A lysine stands out in one loop of this target, the side tail fibre protein Stf of bacteriophage lambda, and the starting antibody meets it with two acids from its heavy chain. Around that lysine the site is mostly small: threonines, serines and alanines, with a few charged residues.

Target, Stf side tail fibre-repeat-2: MATGLSSYLANAFLNSVGNATAFSVSTAYVKLHIGDPGANGTTNPATETTRKAVSFGAAGSGSMANDADVTWTTIAGSEDATYFTAWDASTAGNFLFSGTISGNAYTAGDTYKIPSASLTVALTLAS
Starting design, heavy then light variable domain: VH: EVQLQQSGPELVQPGASVKISCKTSGYTFTKLLIHWVKQSHGKSLEWIGGIYGGNGVTSYKQSFKDKATLTVDKSSSTAYMELNSLTSEDSAVYYCATDEGEYWGQGTLVTVSA VL: DILLTQSPAILSVSPGERVSFSCRASQSISRVLHWFQQRINGSPRLLIEYAKYLKSGIPSRFSGSGSGTDFTLTINSVESEDIADYYCQQQYDLPLTFGSGTKLEIK

Here is the predicted structure of the unmutated complex.
């Protein structure tokens, strides 16, 4: 398995270029995972079931990162989540992309924060 | 669509206890985090605590730790809040809500009469 | 505890006017601030999450901005159905806290 763009998002990008089909996401939501989320974004979920809205800074050099902290004020489980998935809705919705994060182990009931600049996504540029 | 249906209004005497229910539908209960919020007449909202439907992990505002007890029943997809040792200061509308407040129950009026 | 100070306590405006609601936090809460509307005898209704993201089904005349300690909810052109109390709420640290509210009245 490898992290990266979902087929849904990759096809949406290609269609916006090749088939003049506009694409945008109003709000992205992050879900925690304890292992690679797989092609559908559903594998290895963390015990924490809620998705949190994420704000991204401007893209530059084919990359962007969250520009604000992402917070779970009462984390559901005691684990070390080192992967994430991004979704276009807080429940259900479409899987957009996955990545890794530097995790810190947490205990159920803790307030857990992912700092700004920790959730990144990038595309390979021509060189 | 997530819906939260709360139990009806309660008129109780000082010193009694009350247990308010919050029945959920339209989403997997074990994936929900349910918050409880107090609103005294004409006043702002005050967070009491939260509980996960799946594993029952809780958090409480310190001032409510000895007043409120949050529980869940997964088989009925229902969250509960029990308030003990009621006084007139506990008279309020109590809400349940999902995380970030996307969905709210209709509220349960609790009136503590002398 | 993070204190949210809303000002003013009451806004009284004419239909069609632009109105802004202020919420100030006692410490930085990044963008983890939500705005709610509560009509008389109603439950709170989420309008804006994370300072700026408009929830589905909320009219586009509503918008939000701010980060850190200063946050603003704006109604571009007030309508009579907007008569309500408006609350900000932070979810940055426990305990979760709400502002004291701003009542919107229409002249």
């Amino acid at each position: 398995m490898a992290t990266g763009l979902s087929s849904y998002l990759a096809n949406a990008f290609l269609n916006s270029v090749g088939n003049a089909t506009a694409f945008s996401v109003s709000t992205a939501y992050v879900k925690l995972h304890i292992g690679d989320p797989g092609a559908n974004g559903t594998t290895n979920p963390a015990t924490e079931t809620t998705r949190k809205a994420v704000s991204f800074g401007a893209a530059g050099s084919g990359s962007m990162a969250n520009d604000a902290d992402v917070t779970w004020t009462t984390i559901a489980g005691s684990e070390d989540a080192t992967y994430f998935t991004a979704w276009d809705a807080s429940t259900a919705g479409n899987f957009l992309f996955s990545g890794t994060i530097s995790g810190n182990a947490y205990t159920a009931g803790d307030t857990y924060k992912i700092p700004s600049a920790s959730l990144t996504v990038a595309l390979t540029l021509a060189s | 669509e997530v819906q939260l249906q709360q139990s009806g209004p309660e008129l109780v005497q000082p010193g009694a206890s009350v247990k308010i229910s919050c029945k959920t539908s339209g989403y997997t209960f074990t994936k929900l985090l349910i918050h409880w919020v107090k609103q005294s007449h004409g006043k702002s909202l005050e967070w009491i605590g939260g509980i996960y439907g799946g594993n029952g992990v809780t958090s409480y505002k310190q001032s409510f730790k000895d007043k409120a007890t949050l529980t869940v029943d997964k088989s009925s997809s229902t969250a509960y809040m029990e308030l003990n040792s009621l006084t007139s200061e506990d008279s309020a509308v109590y809400y349940c809500a999902t995380d970030e407040g996307e969905y709210w129950g209709q509220g349960t009026l609790v009136t503590v009469s002398a | 505890d993070i204190l949210l100070t809303q000002s003013p306590a009451i806004l009284s405006v004419s239909p069609g006017e632009r109105v802004s609601f202020s919420c100030r936090a006692s410490q930085s809460i990044s963008r983890v601030l939500h705005w709610f509307q509560q009509r008389i005898n109603g439950s709170p209704r989420l309008l804006i999450e994370y300072a700026k993201y408009l929830k589905s089904g909320i009219p586009s005349r509503f918008s939000g901005s701010g980060s850190g300690t200063d946050f603003t909810l704006t109604i571009n052109s007030v309508e009579s159905e907007d008569i309500a109390d408006y609350y900000c709420q932070q979810q940055y640290d426990l305990p979760l806290t709400f502002g004291s509210g701003t009542k919107l009245e229409i002249k």

Residues are numbered sequentially along each chain. The lysine is target K52, paired in the starting model with heavy D99 and E100. Elsewhere, light R31 pairs with target D67, and light D93 with target K113. Every verdict on binding below is drawn from how the interface scores in a computed structure; nothing has been measured. "The template" is the best design so far, and each new design is compared with it.

Q: What happens when heavy K31Y, heavy E102K and light Q91Y go into the starting design together?

A: The design is predicted to impair binding badly, so the template stays. Heavy K31 had rested against target T49 and bonded to it through its backbone. Heavy E102 lay near target S90, and light Q91 lightly met target K52, T71 and T73. The new model is too uncertain to show what replaces these contacts. Reversing a charge and adding bulk are both possible causes, but nothing here separates them.

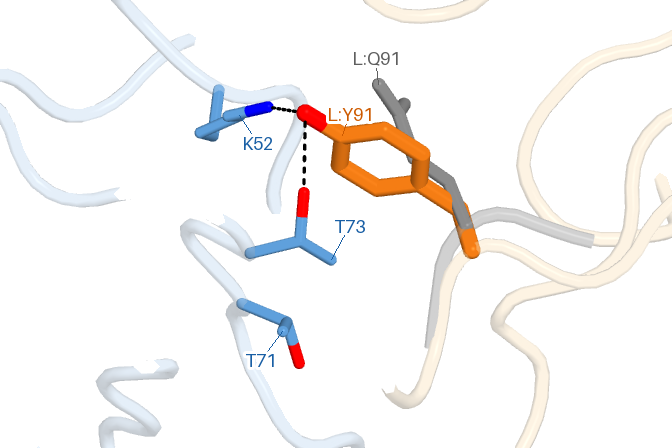
Light Q91Y beside target K52, T71 and T73, with the old side chain gray, the new one orange and the target's residues blue. These views use one predicted model apiece and draw its polar contacts as dashes; the discussion ignores those that don't recur across predictions.

Q: Light Y53 lies in CDR-L2 against a patch of small target residues. What does Y53I do there?

A: Predicted binding is about the same, and the template is kept. The tyrosine touches target T27, A53 and S55, and its side chain hydrogen-bonds to the backbone of target V54. Isoleucine only grazes T27 and A53, while heavy L33 gains a contact with target T74. The tyrosine's hydrogen bond may therefore be worth little, by inference.

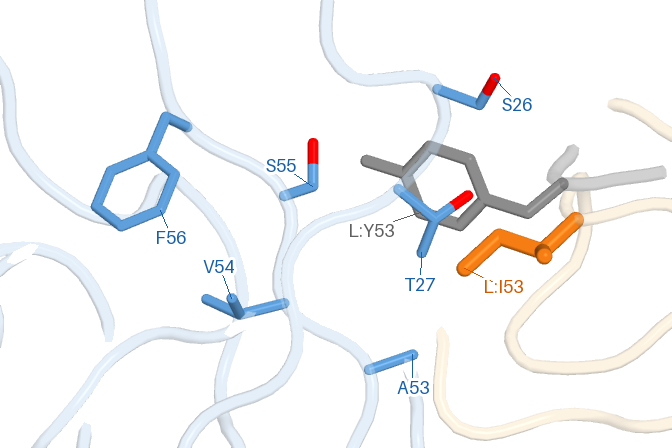
Light Y53I near target S26, T27, A53, V54, S55 and F56.

Q: Does the site accept heavy Y52F, heavy S59D and light Y53N at once?

A: By the model this design is far less likely to bind, and the template is unchanged. Heavy Y52 had hydrogen-bonded to target E48 and to the backbone of target T74, while touching E48, T74 and A76. Heavy S59 bonded to the T74 side chain. The new placement can't be trusted, so the replacement contacts are unknown. Phenylalanine has no hydroxyl with which to keep the Y52 bonds, which may contribute, but the three substitutions share the blame.

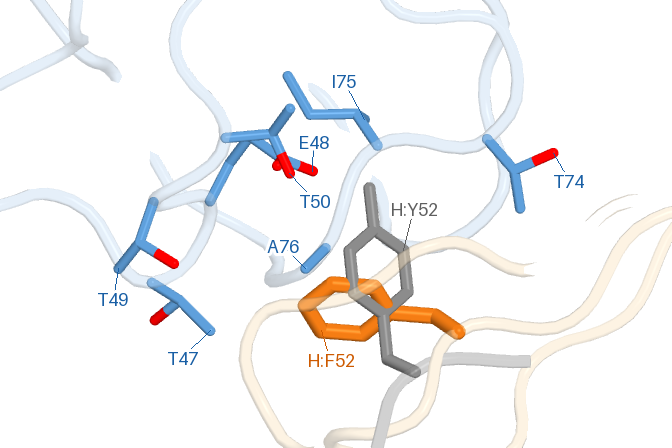
Heavy Y52F near target T47, E48, T49, T50, T74, I75 and A76.

Q: Heavy L32, in CDR-H1, has no steady contact with the target. What if it becomes tryptophan, L32W?

A: The design ranks lower, and the template holds. With no contact to lose and no reliable pose for the tryptophan, the interface doesn't explain the result. The much larger side chain may disturb its neighbors within the antibody, but that is only an inference.

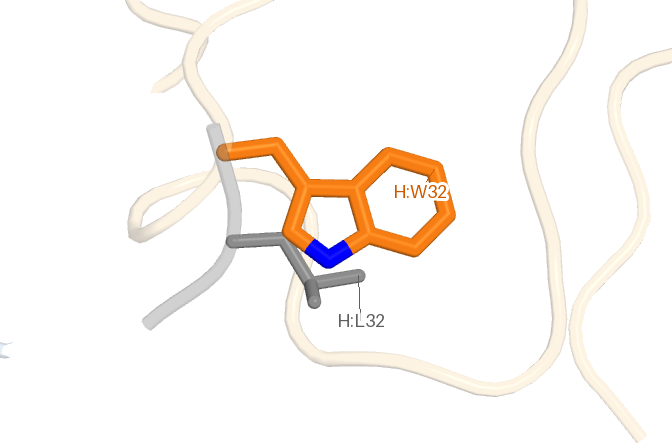
Heavy L32W, with no target residue close enough to be drawn.

Q: Can light K55R, which keeps the positive charge in CDR-L2, make more of target Y29 nearby?

A: This substitution is predicted to impair binding, so the template stays. Light K55 only brushes target Y29, and the arginine's position is uncertain. Charge is preserved, so the larger, differently shaped end of arginine is a possible cause; the contacts don't settle it.

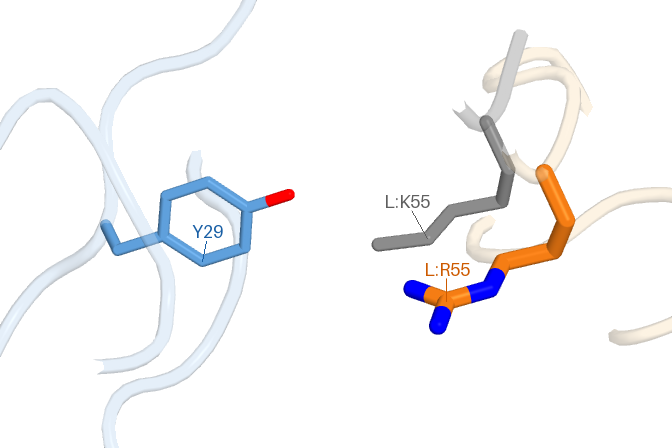
Light K55R beside target Y29.

Q: Back at light position 53, what does Y53F do by removing just the hydroxyl?

A: It is predicted to improve binding, and this design becomes the template. The hydrogen bond to the backbone of target V54 goes, but the phenylalanine ring still lies against target T27, A53 and S55 and now touches V54 too. The likely reading is that this patch favors a greasy aromatic ring over a polar tip.

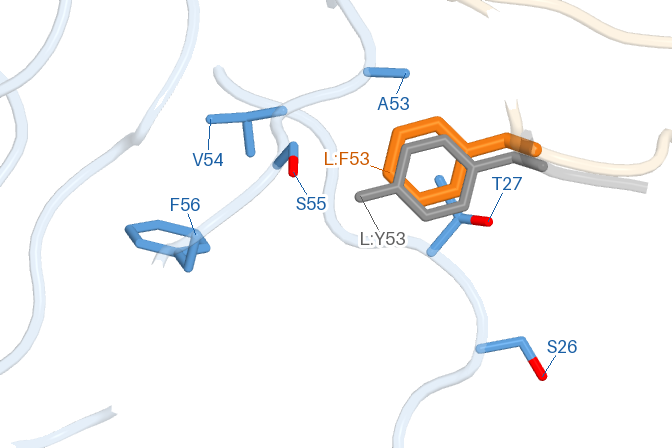
Light Y53F near target S26, T27, A53, V54, S55 and F56.

Q: Light L94 sits in CDR-L3 against target T73. Does the smaller, more polar L94T change much?

A: Predicted binding barely moves, and the template is retained. Threonine keeps the contact with target T73. Nearby, light D93 trades its salt bridge with target K113 for a hydrogen bond to target T111, and heavy S59 loses its bond to target T74. Either side chain seems able to cover T73, which may be why little changes.

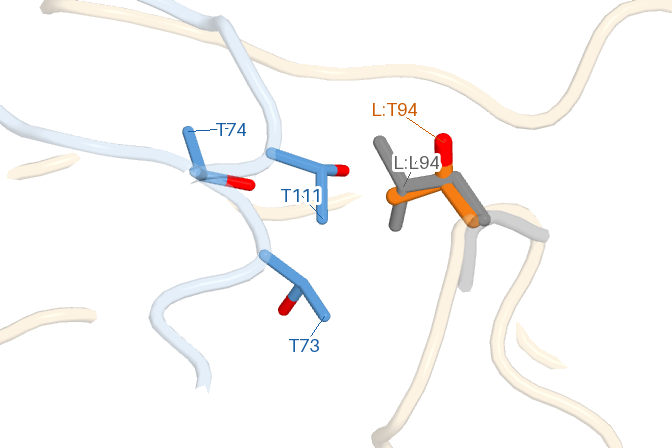
Light L94T near target T73, T74 and T111.

Q: What if the same position takes tyrosine, L94Y, alongside light D93S and heavy Y27F?

A: The design ranks far lower, and the template stands. Heavy Y27 had touched target T91, light D93 had paired with target K113, and light L94 had covered target T73. No dependable new pose shows what remains. Serine carries no charge to offer K113, a plausible part of the loss, though the three substitutions can't be told apart.

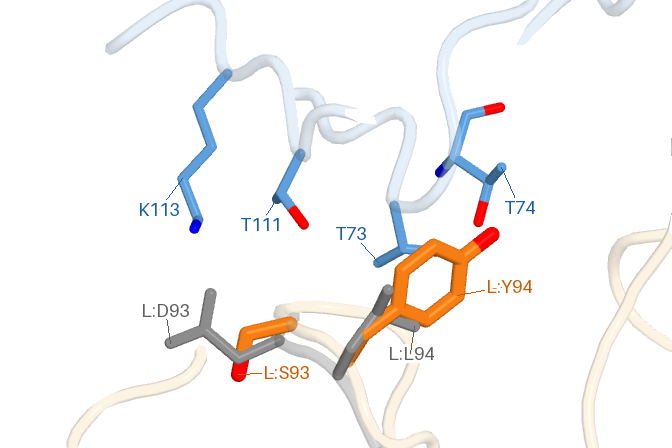
Light L94Y and D93S, laid onto the earlier design's pose, near target T73, T74, T111 and K113.

Q: Two substitutions now bring in acids: heavy K31E in CDR-H1 and light V32D in CDR-L1. How does the pair fare?

A: Predicted binding is stronger, and the pair joins the template. Heavy E31 still touches target T49 but loses the backbone hydrogen bond that K31 made. Light V32 had only skimmed target D69 and T71, whereas D32 hydrogen-bonds to T71. Light Y50 also gains a bond to target K52, while heavy Y52 and S59 give up contacts with target E48 and T74. Aspartate can form a side-chain hydrogen bond that valine cannot, a likely help, but the two substitutions were not tested separately.

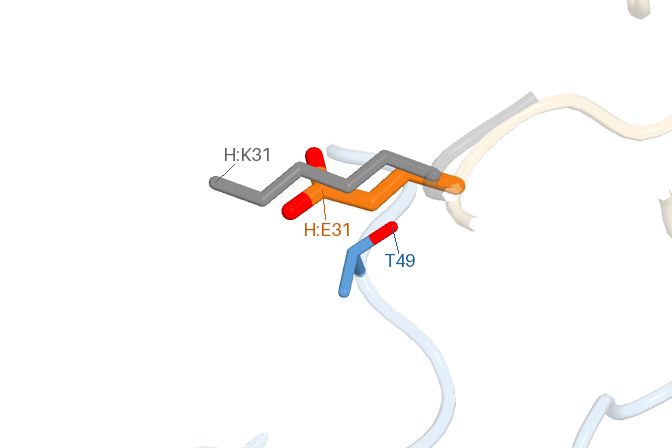
Heavy K31E beside target T49.

Q: Heavy Y52 reaches several target residues at once. Can asparagine, Y52N, stand in for it when light Q91L is made too?

A: The design is less likely to bind, by the model, and the template doesn't change. Heavy Y52 had bonded to target E48 and the T74 backbone and touched T74 and A76; N52 just grazes A76. Light L91 keeps its faint touches on target T71 and T73 but not K52. Heavy N55 and light Y92 also lose hydrogen bonds, to the target A76 backbone and to target D69. Asparagine is probably too short to replace tyrosine here, though Q91L may share the blame.

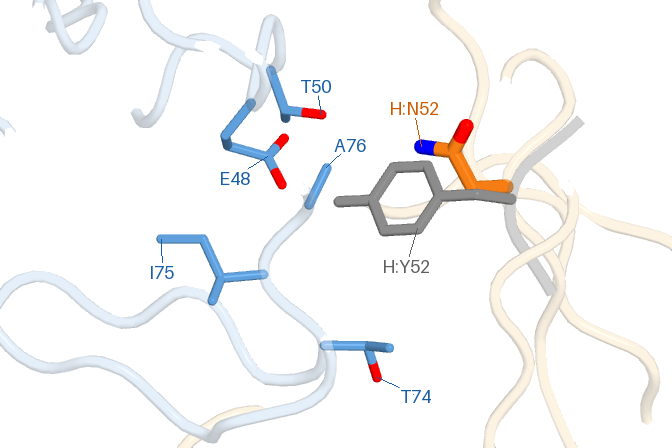
Heavy Y52N near target E48, T50, T74, I75 and A76.

Q: What follows from trimming heavy V57 to alanine, V57A, and replacing light R31 with methionine, R31M?

A: Predicted binding is weaker, and the template survives. Heavy A57 loses the contact V57 had with target A108, and heavy N55 drops its bond to the A76 backbone. Light M31 still touches target S55 and A68, but the hydrogen bond to S55 and the salt bridge with target D67 are gone. Methionine has no charge to pair with D67, a probable cost, though the shares of the two substitutions are unknown.

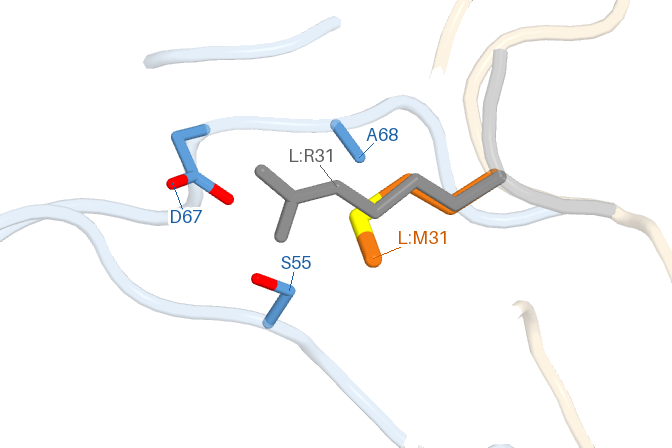
Light R31M near target S55, D67 and A68.

Q: And heavy V57A with light K55R instead?

A: This one is predicted to impair binding severely, so the template remains. Again heavy A57 has no steady contact, and heavy N55 loses its bond to the target A76 backbone. Light R55 lightly meets target Y29 and S90. Alanine's smaller size may leave the spot under V57 unfilled, but K55R also ranked lower alone in an earlier template, so both may contribute.

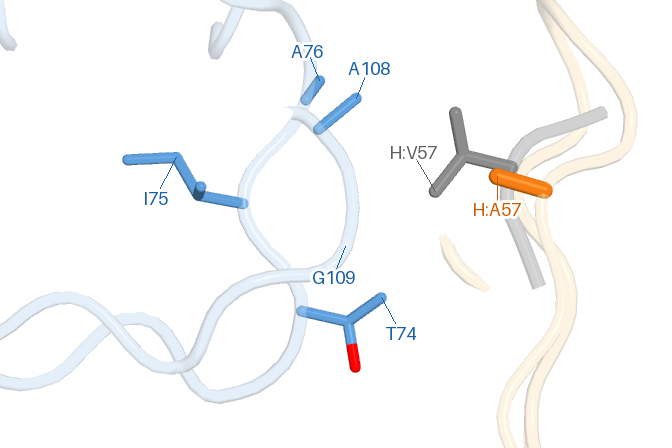
Heavy V57A near target T74, I75, A76, A108 and G109.

Q: Heavy E100 is one of the two acids at target K52. What happens when E100D shortens it, with heavy T28D and G56A alongside?

A: The design ranks higher and becomes the template. Oddly, D100 loses both the contact and the salt bridge with target K52, leaving heavy D99 to pair with it. Positions 28 and 56 have no steady target contact before or after. Elsewhere, heavy E31 gains a backbone hydrogen bond to target T49, heavy Y52 touches target E48 again, and heavy V57 moves from target A108 to A76. Light Y50 loses its bond to K52. One acid may be enough for this lysine, but the contacts don't show which substitution helps.

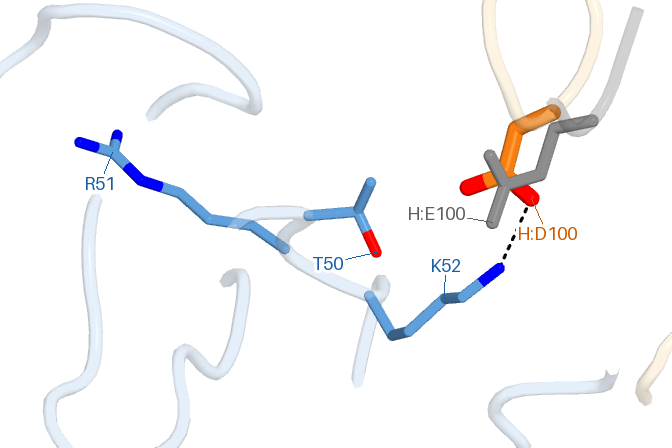
Heavy E100D near target T50, R51 and K52.

Q: Can the template take heavy G54D, light D32Q and light F53R?

A: It is far less likely to bind, by the model, so the template stays. Heavy D54 comes near target T49, and light Q32 bonds to target T71 and the D69 backbone. Light R53 keeps target S55 and bonds to the F56 backbone, but leaves T27 and V54. Heavy E31, N55 and V57 lose contacts with target T49 and A76, outweighing a few gains elsewhere. A charged chain is probably a poor substitute for the ring at light 53, though three substitutions came together.

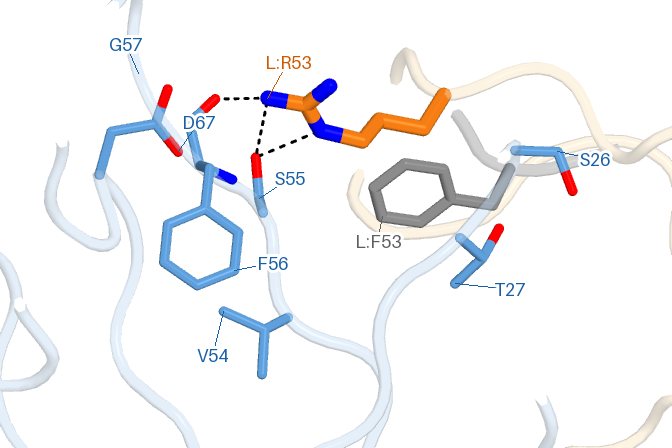
Light F53R near target S26, T27, V54, S55, F56, G57 and D67.

Q: What about a small greasy residue there, light F53V, together with light L94H?

A: Predicted binding is much weaker, and the template is kept. Light V53 still meets target T27 and S55 but not V54, and H94 makes only faint contact with target T73, T74 and T111. Heavy N55, V57 and S59 lose contacts with target A76 and T74. New ones, including a salt bridge between heavy E31 and target K31, don't make up for it. Valine may simply be too small, but L94H could matter as much.

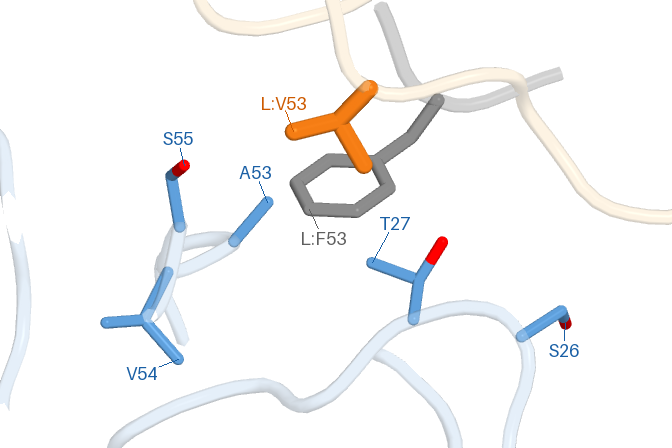
Light F53V near target S26, T27, A53, V54 and S55.

Q: Leucine is larger than valine. How does light F53L do with light Y50E and light Y92V?

A: The design ranks lower, and the template is untouched. Light L53 keeps target T27 and S55 but not V54. Light E50 retains only target A53, where Y50 also touched V54 and S55 and bonded to the D69 backbone. Light V92 gives up target D69 and K113 for a backbone bond to target T73. The same heavy-chain contacts with A76 and T74 disappear. All three substitutions remove an aromatic ring, a likely common thread, but their shares are unknown.

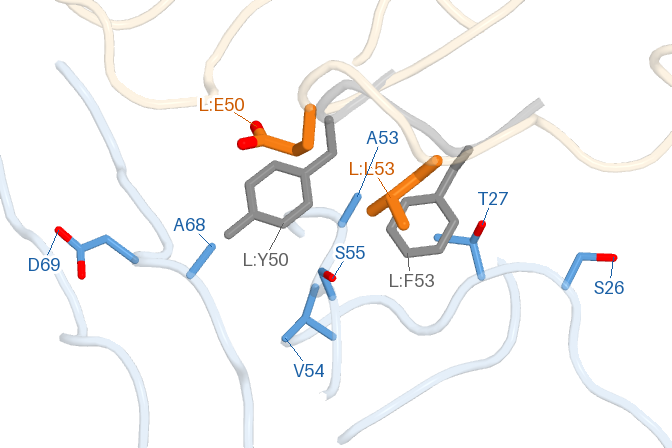
Light F53L and Y50E near target S26, T27, A53, V54, S55, A68 and D69.

Q: Last, what do heavy S59A and light R31S do?

A: They are predicted to impair binding, and the template stands. Heavy A59 still touches target T74 but can't hydrogen-bond to it through its side chain. Light S31 just skims target A68, losing the bond to S55 and the salt bridge with D67. Light S30 also lets go of target D69. Serine can't supply the charge that arginine offered D67, a probable cause, shared with S59A.

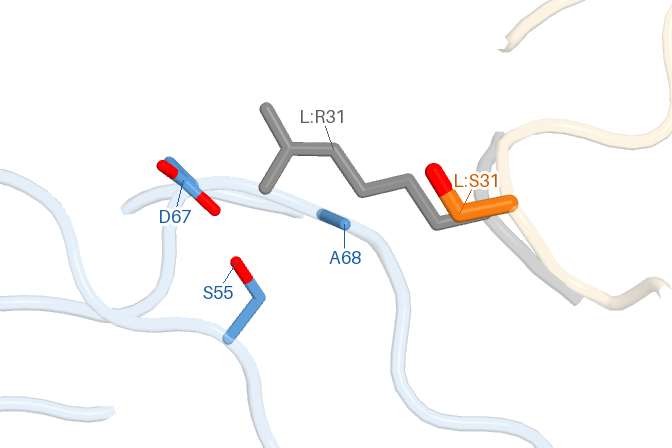
Light R31S near target S55, D67 and A68.

The best design is therefore the one carrying heavy T28D, K31E, G56A and E100D with light V32D and Y53F. Its predicted binding is far stronger than the starting design's.

Final design, heavy then light variable domain: VH: EVQLQQSGPELVQPGASVKISCKTSGYDFTELLIHWVKQSHGKSLEWIGGIYGGNAVTSYKQSFKDKATLTVDKSSSTAYMELNSLTSEDSAVYYCATDDGEYWGQGTLVTVSA VL: DILLTQSPAILSVSPGERVSFSCRASQSISRDLHWFQQRINGSPRLLIEYAKFLKSGIPSRFSGSGSGTDFTLTINSVESEDIADYYCQQQYDLPLTFGSGTKLEIK

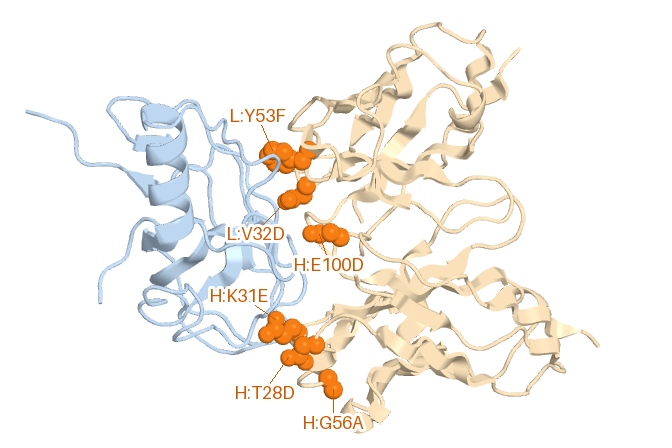
The whole final complex, target pale blue and binder pale orange, with the side chains that differ from the start as orange spheres.

What does this target want from a binder? The predictions favor a greasy aromatic ring at light 53, over target T27, V54 and S55. Phenylalanine beats tyrosine, isoleucine only matches tyrosine, and asparagine, arginine, valine and leucine all appear in losing combinations. They also favor a positive charge at light 31 for target D67: methionine and serine both lose there, each with a partner substitution. An acid at heavy 99 covers target K52, and the second acid at heavy 100 seems dispensable.

On the heavy chain, keep the tyrosine at 52, which both bonds and fills space around target E48, T74 and A76, and the valine at 57, since alanine loses twice in company. Serine at 59 looks worth keeping too. At light 94, leucine or threonine suits target T73. Glutamate at heavy 31 and aspartate at light 32 are favored as a pair, not proven singly. Avoid tryptophan at heavy 32 and arginine at light 55, each of which ranks lower by itself, and be wary of removing light Y50, Y92 or D93, whose losses were only seen in combination.